The starting design is an antibody Fv set against a YlxR domain-containing protein from Microbacteriaceae. Its VH loops lie mainly along the target's helices, while VL reaches across an arginine-rich surface.

Target: MVPVRTCVACRERAARTELLRVVVHEDRLVVDDRAVLPGRGAWVHPTVHCLDRAVTRGFLLRALRVSGKPDISPLENRLKKLMDN

Starting design: VH: EVQLVESGGGLVQPGGSLRLSCAASGFTFSSYYMNWVRQAPGKGLEWVGEIGSKKYGSTTHYAESVKGRFTISRDDSKNSLYLQMNSLKTEDTAVYYCARDDGYITDRGYFELGDSPWGQGTTVTVSS VL: DIVMTQTPLSLSVTPGQPASISCKSSQSFENDSGISYLNWVLQKPGQSPQRLIYEASNRDSGVPDRFSGSGSGTDFTLKISRVEAEDVGVYYCMQESSKPTFGQGTKLEIK

A model of the two together, with the target as the first chain:
Amino acid sequence: MVPVRTCVACRERAARTELLRVVVHEDRLVVDDRAVLPGRGAWVHPTVHCLDRAVTRGFLLRALRVSGKPDISPLENRLKKLMDN
Amino acid sequence: EVQLVESGGGLVQPGGSLRLSCAASGFTFSSYYMNWVRQAPGKGLEWVGEIGSKKYGSTTHYAESVKGRFTISRDDSKNSLYLQMNSLKTEDTAVYYCARDDGYITDRGYFELGDSPWGQGTTVTVSS
Amino acid sequence: DIVMTQTPLSLSVTPGQPASISCKSSQSFENDSGISYLNWVLQKPGQSPQRLIYEASNRDSGVPDRFSGSGSGTDFTLKISRVEAEDVGVYYCMQESSKPTFGQGTKLEIK
């Protein structure tokens, strides 16, 4: 039984293997594909809808309890790659 | 100042169609998620659907009660949000509000948070 | 869909007295960090709705501090420490994590 996590965007529970882990690393929002980076993580479906909603609605930053304005470029680049598919 | 003004409401027969508009001003319309919310006479609020920013493909999502019958669109060059309502039922009788989300992503990639304004509403009556 | 149930559905309060409104959800919508995206919205007579509280306990700008929100999991509360005449209207709780859903509303009246 794989661990279950909640997508911050759609609020649906899913197996951890179906979700992306996002962390703040060196003041950047990065996708932790292997789930090995330290710190608080947030989980989101790897779809345009969930990523856009999580970023644009601020659900990721609020879930990570970030008080600053980390660089979202790494996550935004992942979102753009999904849109190109 | 932020303004949202709905229009296009009216009386329509069951099975008919109607298109609502929401004119936005006072903010960068293209950067925000937009919502439609309705309120039947004497009843509570019901979310109808949303449309995302054009930057990320203007994705739409709908309440189950309207899915397949209603379509949300936006025209960023006119700062306008639309709700196309087809196959209307008497249950669709309501005041329809447009509402803006409270957050957006700046050109430099920072998340900004603000208020979440609502328009004054437009009334749709579906009756024989 | 997440069902939001408010109690009471109607409340009659003497000016200056406290009021309390309960909102219960059919399931938790906390993220893994314990944050619930729960709003309280007020619709005054003849007006469009306006948000008072976001994330269960944060007041929007311009909202008087006599309004406070609390709760977690499936149980949330809006309190008004001293009701004033301008507080009349219908109060809705609402979750906004995926497909927003509203409670039935609580009508606040002055007696």
């Amino acid at each position: 039984m794989v661990p279950v996590r909640t997508c911050v965007a759609c609020r649906e529970r899913a197996a951890r293997t179906e979700l992306l882990r996002v962390v703040v690393h060196e003041d950047r929002l990065v996708v932790d594909d292997r789930a090995v980076l330290p710190g608080r993580g947030a989980w989101v479906h790897p779809t345009v809808h969930c990523l856009d909603r999580a970023v644009t609605r601020g659900f990721l930053l609020r879930a990570l309890r970030v008080s600053g304005k980390p660089d979202i470029s790494p996550l935004e680049n992942r979102l753009k790659k999904l849109m190109d598919n | 100042e932020v303004q949202l003004v709905e229009s296009g409401g009216g009386l329509v027969q069951p099975g008919g169609s109607l298109r609502l508009s929401c004119a936005a001003s006072g903010f960068t319309f293209s950067s925000y998620y937009m919502n439609w919310v309705r309120q039947a006479p004497g009843k509570g609020l019901e979310w109808v659907g949303e449309i995302g920013s054009k930057k990320y493909g203007s994705t739409t999502h709908y309440a189950e009660s309207v899915k397949g019958r209603f379509t949300i669109s936006r025209d960023d060059s006119k700062n306008s949000l639309y709700l196309q309502m087809n196959s209307l039922k008497t249950e669709d009788t309501a005041v329809y509000y447009c509402a803006r989300d409270d957050g957006y992503i700046t050109d430099r990639g920072y998340f900004e948070l603000g208020d979440s304004p609502w328009g004054q509403g437009t009334t749709v009556t579906v009756s024989s | 869909d997440i069902v939001m149930t408010q109690t009471p559905l109607s409340l009659s309060v003497t000016p200056g007295q406290p009021a309390s409104i309960s909102c219960k959800s059919s399931q938790s919508f906390e993220n893994d960090s314990g944050i619930s995206y729960l709003n309280w919205v007020l619709q005054k007579p003849g007006q469009s709705p306006q948000r008072l509280i976001y994330e269960a306990s944060n007041r929007d700008s311009g909202v008087p501090d006599r309004f406070s929100g609390s709760g977690s999991g499936t149980d949330f509360t809006l309190k008004i420490s001293r009701v004033e005449a301008e507080d009349v209207g219908v109060y809705y709780c609402m979750q906004e994590s995926s497909k927003p859903t509203f409670g039935q509303g609580t009508k606040l009246e002055i007696k």

Numbering is sequential along each chain, and residues without a VH or VL label belong to the target. VH Tyr33 and VH Tyr56 rest against Asp52, while acidic binder side chains pair with Arg53, Arg57, Arg62 and Lys69. However plausible, all structures and binding effects here are computed, not measured.

The first variant combines VH G109W, at a glycine grazing Pro70 and Ile72, with VL Y37V, at a tyrosine that contacts Phe59 and Arg62 and hydrogen-bonds to the Phe59 backbone. Computed binding goes down sharply, and no reliable pose emerges. Crowding by tryptophan or lost tyrosine packing could be responsible.

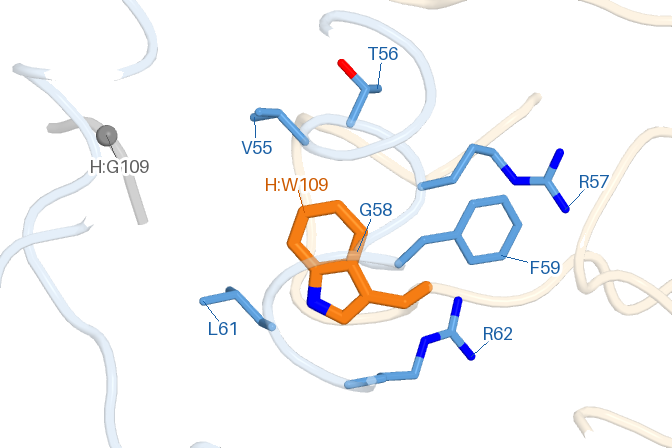
VH G109W is overlaid on the starting pose near Val55 to Phe59, with the old residue gray, the new one orange and the target blue. Dashes in these pictures mark polar contacts in a single prediction; the text goes by what most predictions agree on, which may be fewer bonds.

VH D101A removes a CDR-H3 salt bridge to Arg57. This is predicted to destabilize the complex greatly, leaving its geometry uncertain. In this background, Arg57 seems to need the aspartate's charge.

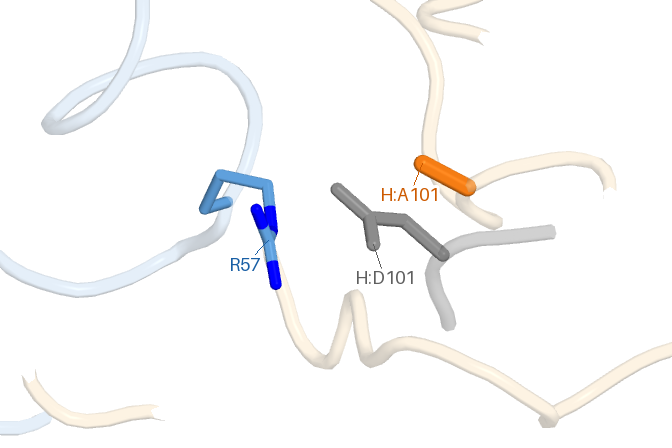
VH D101A is shown beside Arg57.

VH S53L replaces a serine with no lasting target contact, and VL P100N a proline that brushes Arg53. Computed binding goes up substantially, making this the current lead. VH Leu53 packs against Thr56, while VL Asn100 stays peripheral. Elsewhere, VL Asp32 gains a salt bridge to Arg13, although VL Asn31 loses its Ala63 packing and VL Tyr37 its bond to Phe59. Added hydrophobic contact is a plausible cause, but neither replacement is tested alone.

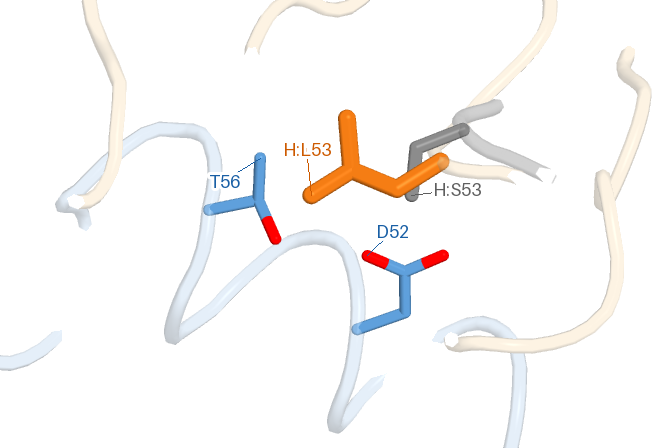
VH S53L is shown with Asp52 and Thr56.

VH E112D shortens the acid paired with Lys69, while VL S97Y enlarges a serine that touches Arg11 and bonds through its backbone to Arg53. The pair is expected to reduce affinity severely. No dependable pose is available, so a stretched salt bridge and a crowded CDR-L3 are only possibilities.

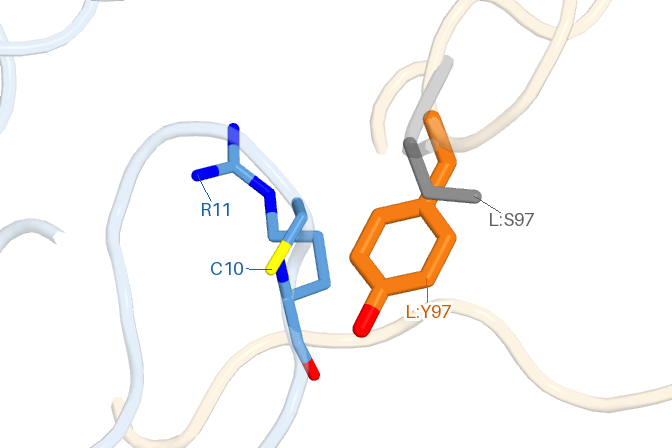
VL S97Y appears with Cys10 and Arg11.

VH Y56P replaces a CDR-H2 tyrosine that lies against Asp52, Glu76, Leu79 and Met83 and hydrogen-bonds to Glu76. Computed binding goes far down. Proline keeps only Leu79 and Met83, and neighbouring VH Lys55 loses its salt bridge to Glu76, suggesting that hydrophobic contact alone is insufficient.

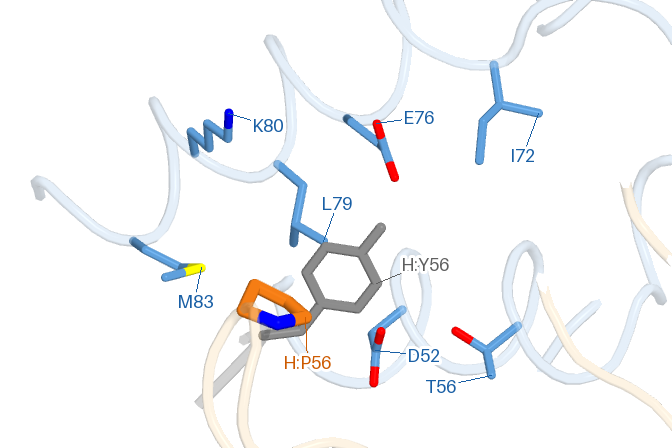
VH Y56P is shown among Asp52, Glu76, Leu79 and Met83.

VL E30A trims a glutamate at the fringe of Thr6 and Arg11. Computed binding is essentially unchanged, and the replacement is not kept. Alanine is equally marginal, so this side chain probably contributes little.

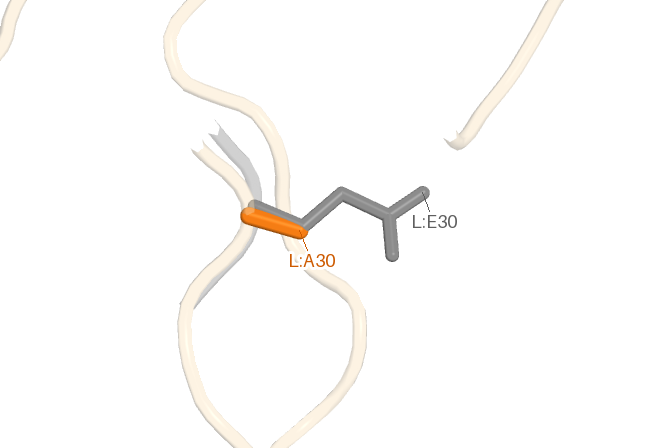
VL E30A is shown with no target residue close enough to draw.

VL D32S alters an aspartate that hydrogen-bonds to Thr6, including its backbone, and pairs with Arg13. The change is predicted to destabilize the complex strongly, and no trustworthy pose results. Serine, shorter and neutral, probably cannot sustain that network.

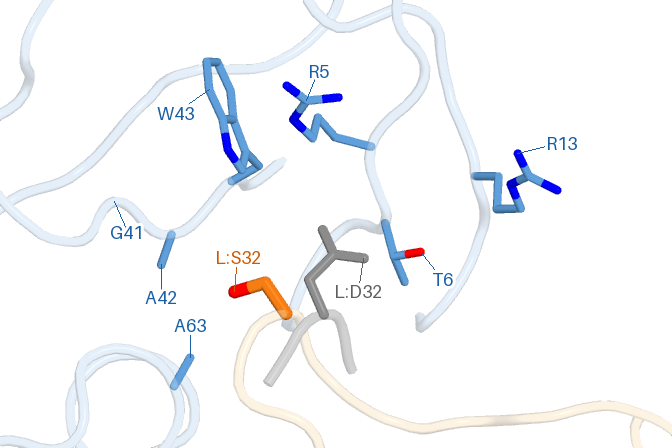
VL D32S appears near Arg5, Thr6 and Arg13.

VH I105Y changes an isoleucine resting on Val55 and Ile72, and VL I35N one that skims Arg62 and Ala63. Expected affinity holds about level, and the current lead stays. VH Tyr105 contacts Lys69 and Ile72, while VL Asn35 remains marginal. VH Tyr104 picks up Thr56 and Leu61 as VH Phe111 releases Arg57, Gly58 and Leu61, so gains and losses may cancel.

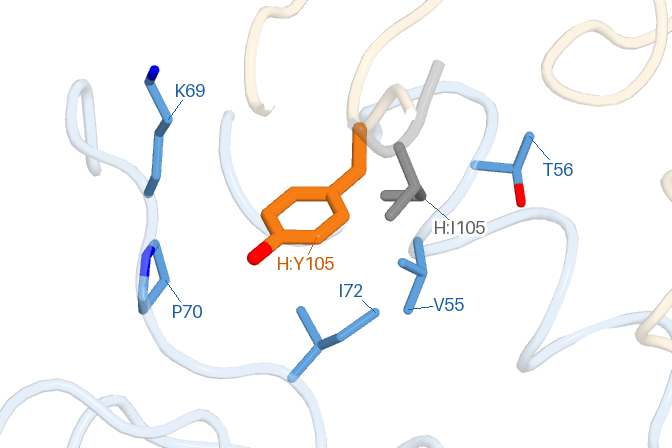
VH I105Y is shown with Val55, Lys69 and Ile72.

VH L53V shortens the leucine on Thr56, and VH Y56R replaces the tyrosine spanning Asp52, Glu76, Leu79 and Met83. Computed binding goes down. The arginine forms salt bridges with both acids, bonds to Thr56 and retains Leu79 and Met83, but the valine scarcely reaches Thr56. The new charge pairs may not repay the lost ring and leucine packing.

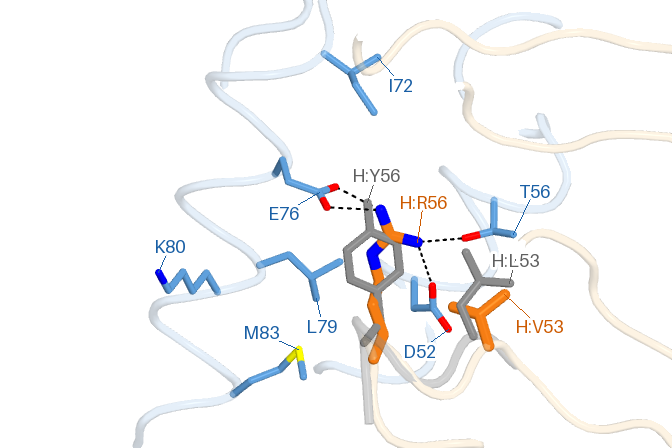
VH L53V and VH Y56R appear with Asp52, Thr56, Glu76 and Leu79.

VH Y56L puts leucine in place of that same tyrosine. This is expected to reduce affinity greatly, and the pose is unresolved. Like proline, leucine lacks both the aromatic ring and a polar group for Glu76, which may explain their similar results.

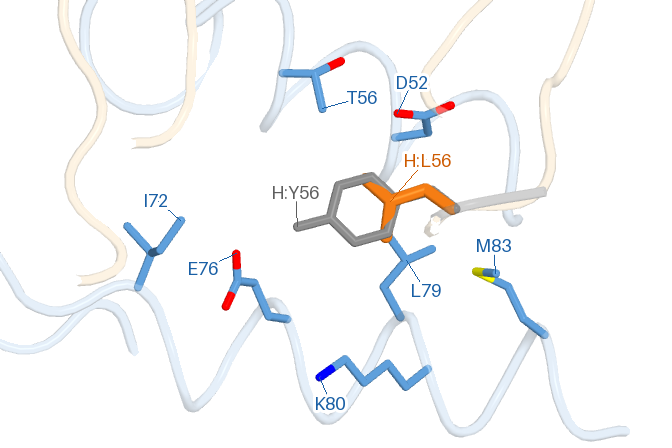
VH Y56L is shown near Asp52, Glu76, Leu79 and Men83's helix.

VL N31D adds a negative charge where asparagine lightly touches Thr6, Arg11 and Ala63. It is predicted to stabilize the complex and joins the current lead. The aspartate's contacts stay faint, though VL Ile35 now packs against Arg62. Longer-range attraction to the nearby arginines is a reasonable guess.

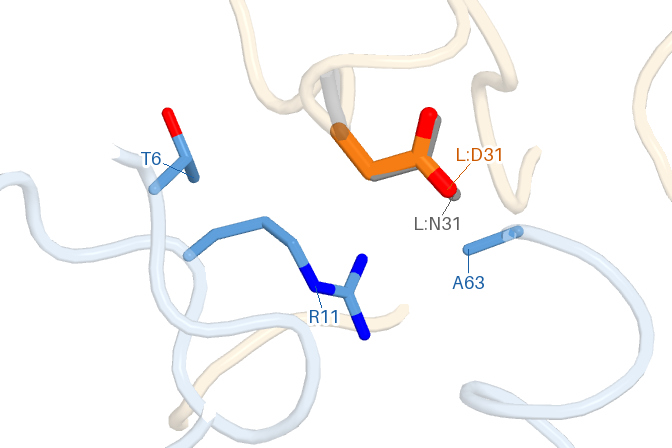
VL N31D appears with Thr6, Arg11 and Ala63.

VH D101A again removes a salt bridge to Arg57, now alongside VL Y54F, at a framework tyrosine grazing Arg62. Computed binding goes up, and both are carried forward. The alanine still touches Arg57, the phenylalanine remains peripheral, and VL Ser33 gains a hydrogen bond to Arg40. Here VH Asp102 pairs with Arg57, which it does not in the starting design, perhaps making VH Asp101 dispensable. The contacts do not settle why the outcome reverses, or which replacement helps.

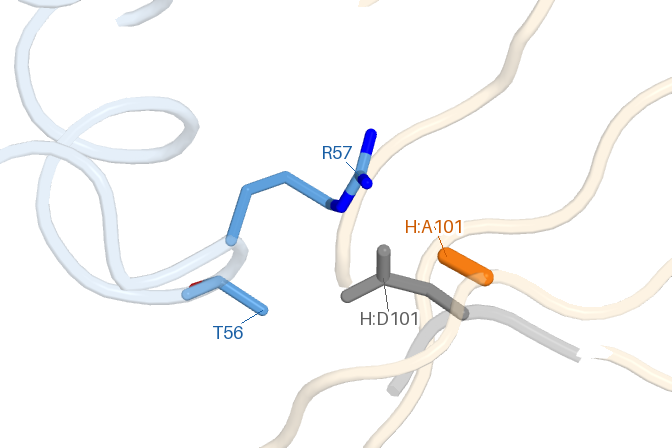
VH D101A is shown with Thr56 and Arg57.

VL S97W and VL S98T enlarge two serines whose backbones bond to Arg53 and Cys10, respectively. Together they are expected to reduce affinity. Both new residues pack against Arg11, but the backbone bond to Cys10 disappears, as does that from VL Glu96 to Arg11. Extra bulk may displace the loop.

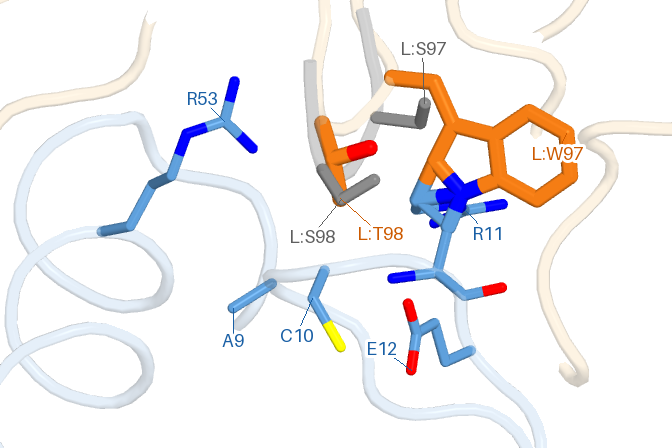
VL S97W and VL S98T appear near Cys10, Arg11 and Arg53.

VH Y33G removes a ring that contacts Asp52, Arg53, Thr56 and Arg57 and hydrogen-bonds to the first two, while VL I35Y replaces the isoleucine on Arg62. Computed binding goes down steeply. Glycine only brushes Thr56, the new tyrosine meets Arg65, and VH Asp102 loses its bridge to Arg57. The missing ring is the likelier cause, though it is not isolated.

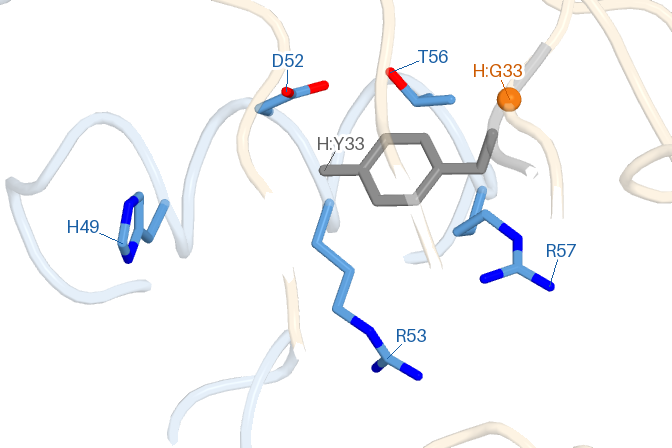
VH Y33G is shown with Asp52, Arg53, Thr56 and Arg57.

VH L53N changes the leucine that covers Thr56 and bonds through its backbone to Asp52, and VL E55Q neutralizes the acid paired with Arg62. The variant is predicted to destabilize the complex markedly. Asparagine hardly engages either partner, while glutamine holds Arg62 with a hydrogen bond instead of a salt bridge. Either loss could matter.

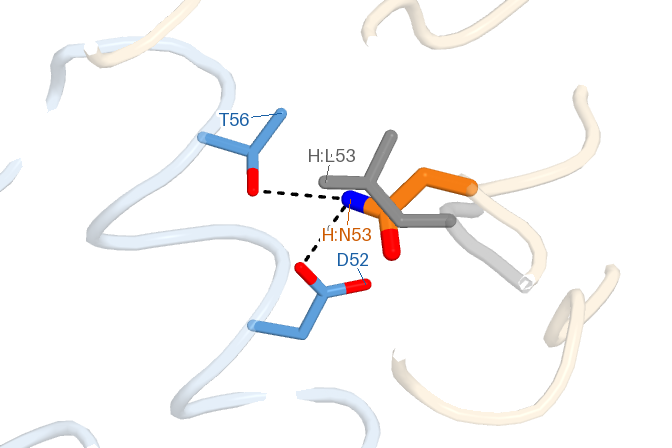
VH L53N appears beside Asp52 and Thr56.

The best design overall carries VH S53L and D101A with VL N31D, Y54F and P100N. Together these are expected to enhance affinity greatly over the start, with a confidently modelled interface.

Final design: VH: EVQLVESGGGLVQPGGSLRLSCAASGFTFSSYYMNWVRQAPGKGLEWVGEIGLKKYGSTTHYAESVKGRFTISRDDSKNSLYLQMNSLKTEDTAVYYCARADGYITDRGYFELGDSPWGQGTTVTVSS VL: DIVMTQTPLSLSVTPGQPASISCKSSQSFEDDSGISYLNWVLQKPGQSPQRLIFEASNRDSGVPDRFSGSGSGTDFTLKISRVEAEDVGVYYCMQESSKNTFGQGTKLEIK

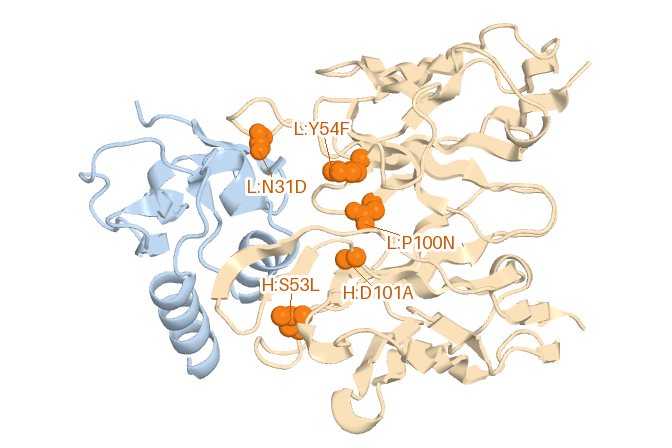
The whole final complex is shown with the target pale blue, the binder pale orange and side chains that differ from the start as orange spheres.

Against this target's helices, the predictions favor tyrosines at VH 33 and 56, combining broad packing with hydrogen bonds to Asp52 and Glu76, and a leucine at VH 53 to reach Thr56. They favor acids facing the basic surface: aspartates at VL 31 and 32 and, less directly tested, VL Glu55 for Arg62, VH Glu112 for Lys69, and VH Asp102 and VL Glu96 for Arg57. Alanine at VH 101 suits only some backgrounds. On the evidence of paired replacements, VL 97, VL 98 and VH 109 are best kept small and VL 37 aromatic. Above all, the predictions argue against giving up VH Tyr56 or VL Asp32, or trading the backbone hydrogen bonds of CDR-L3 for bulk.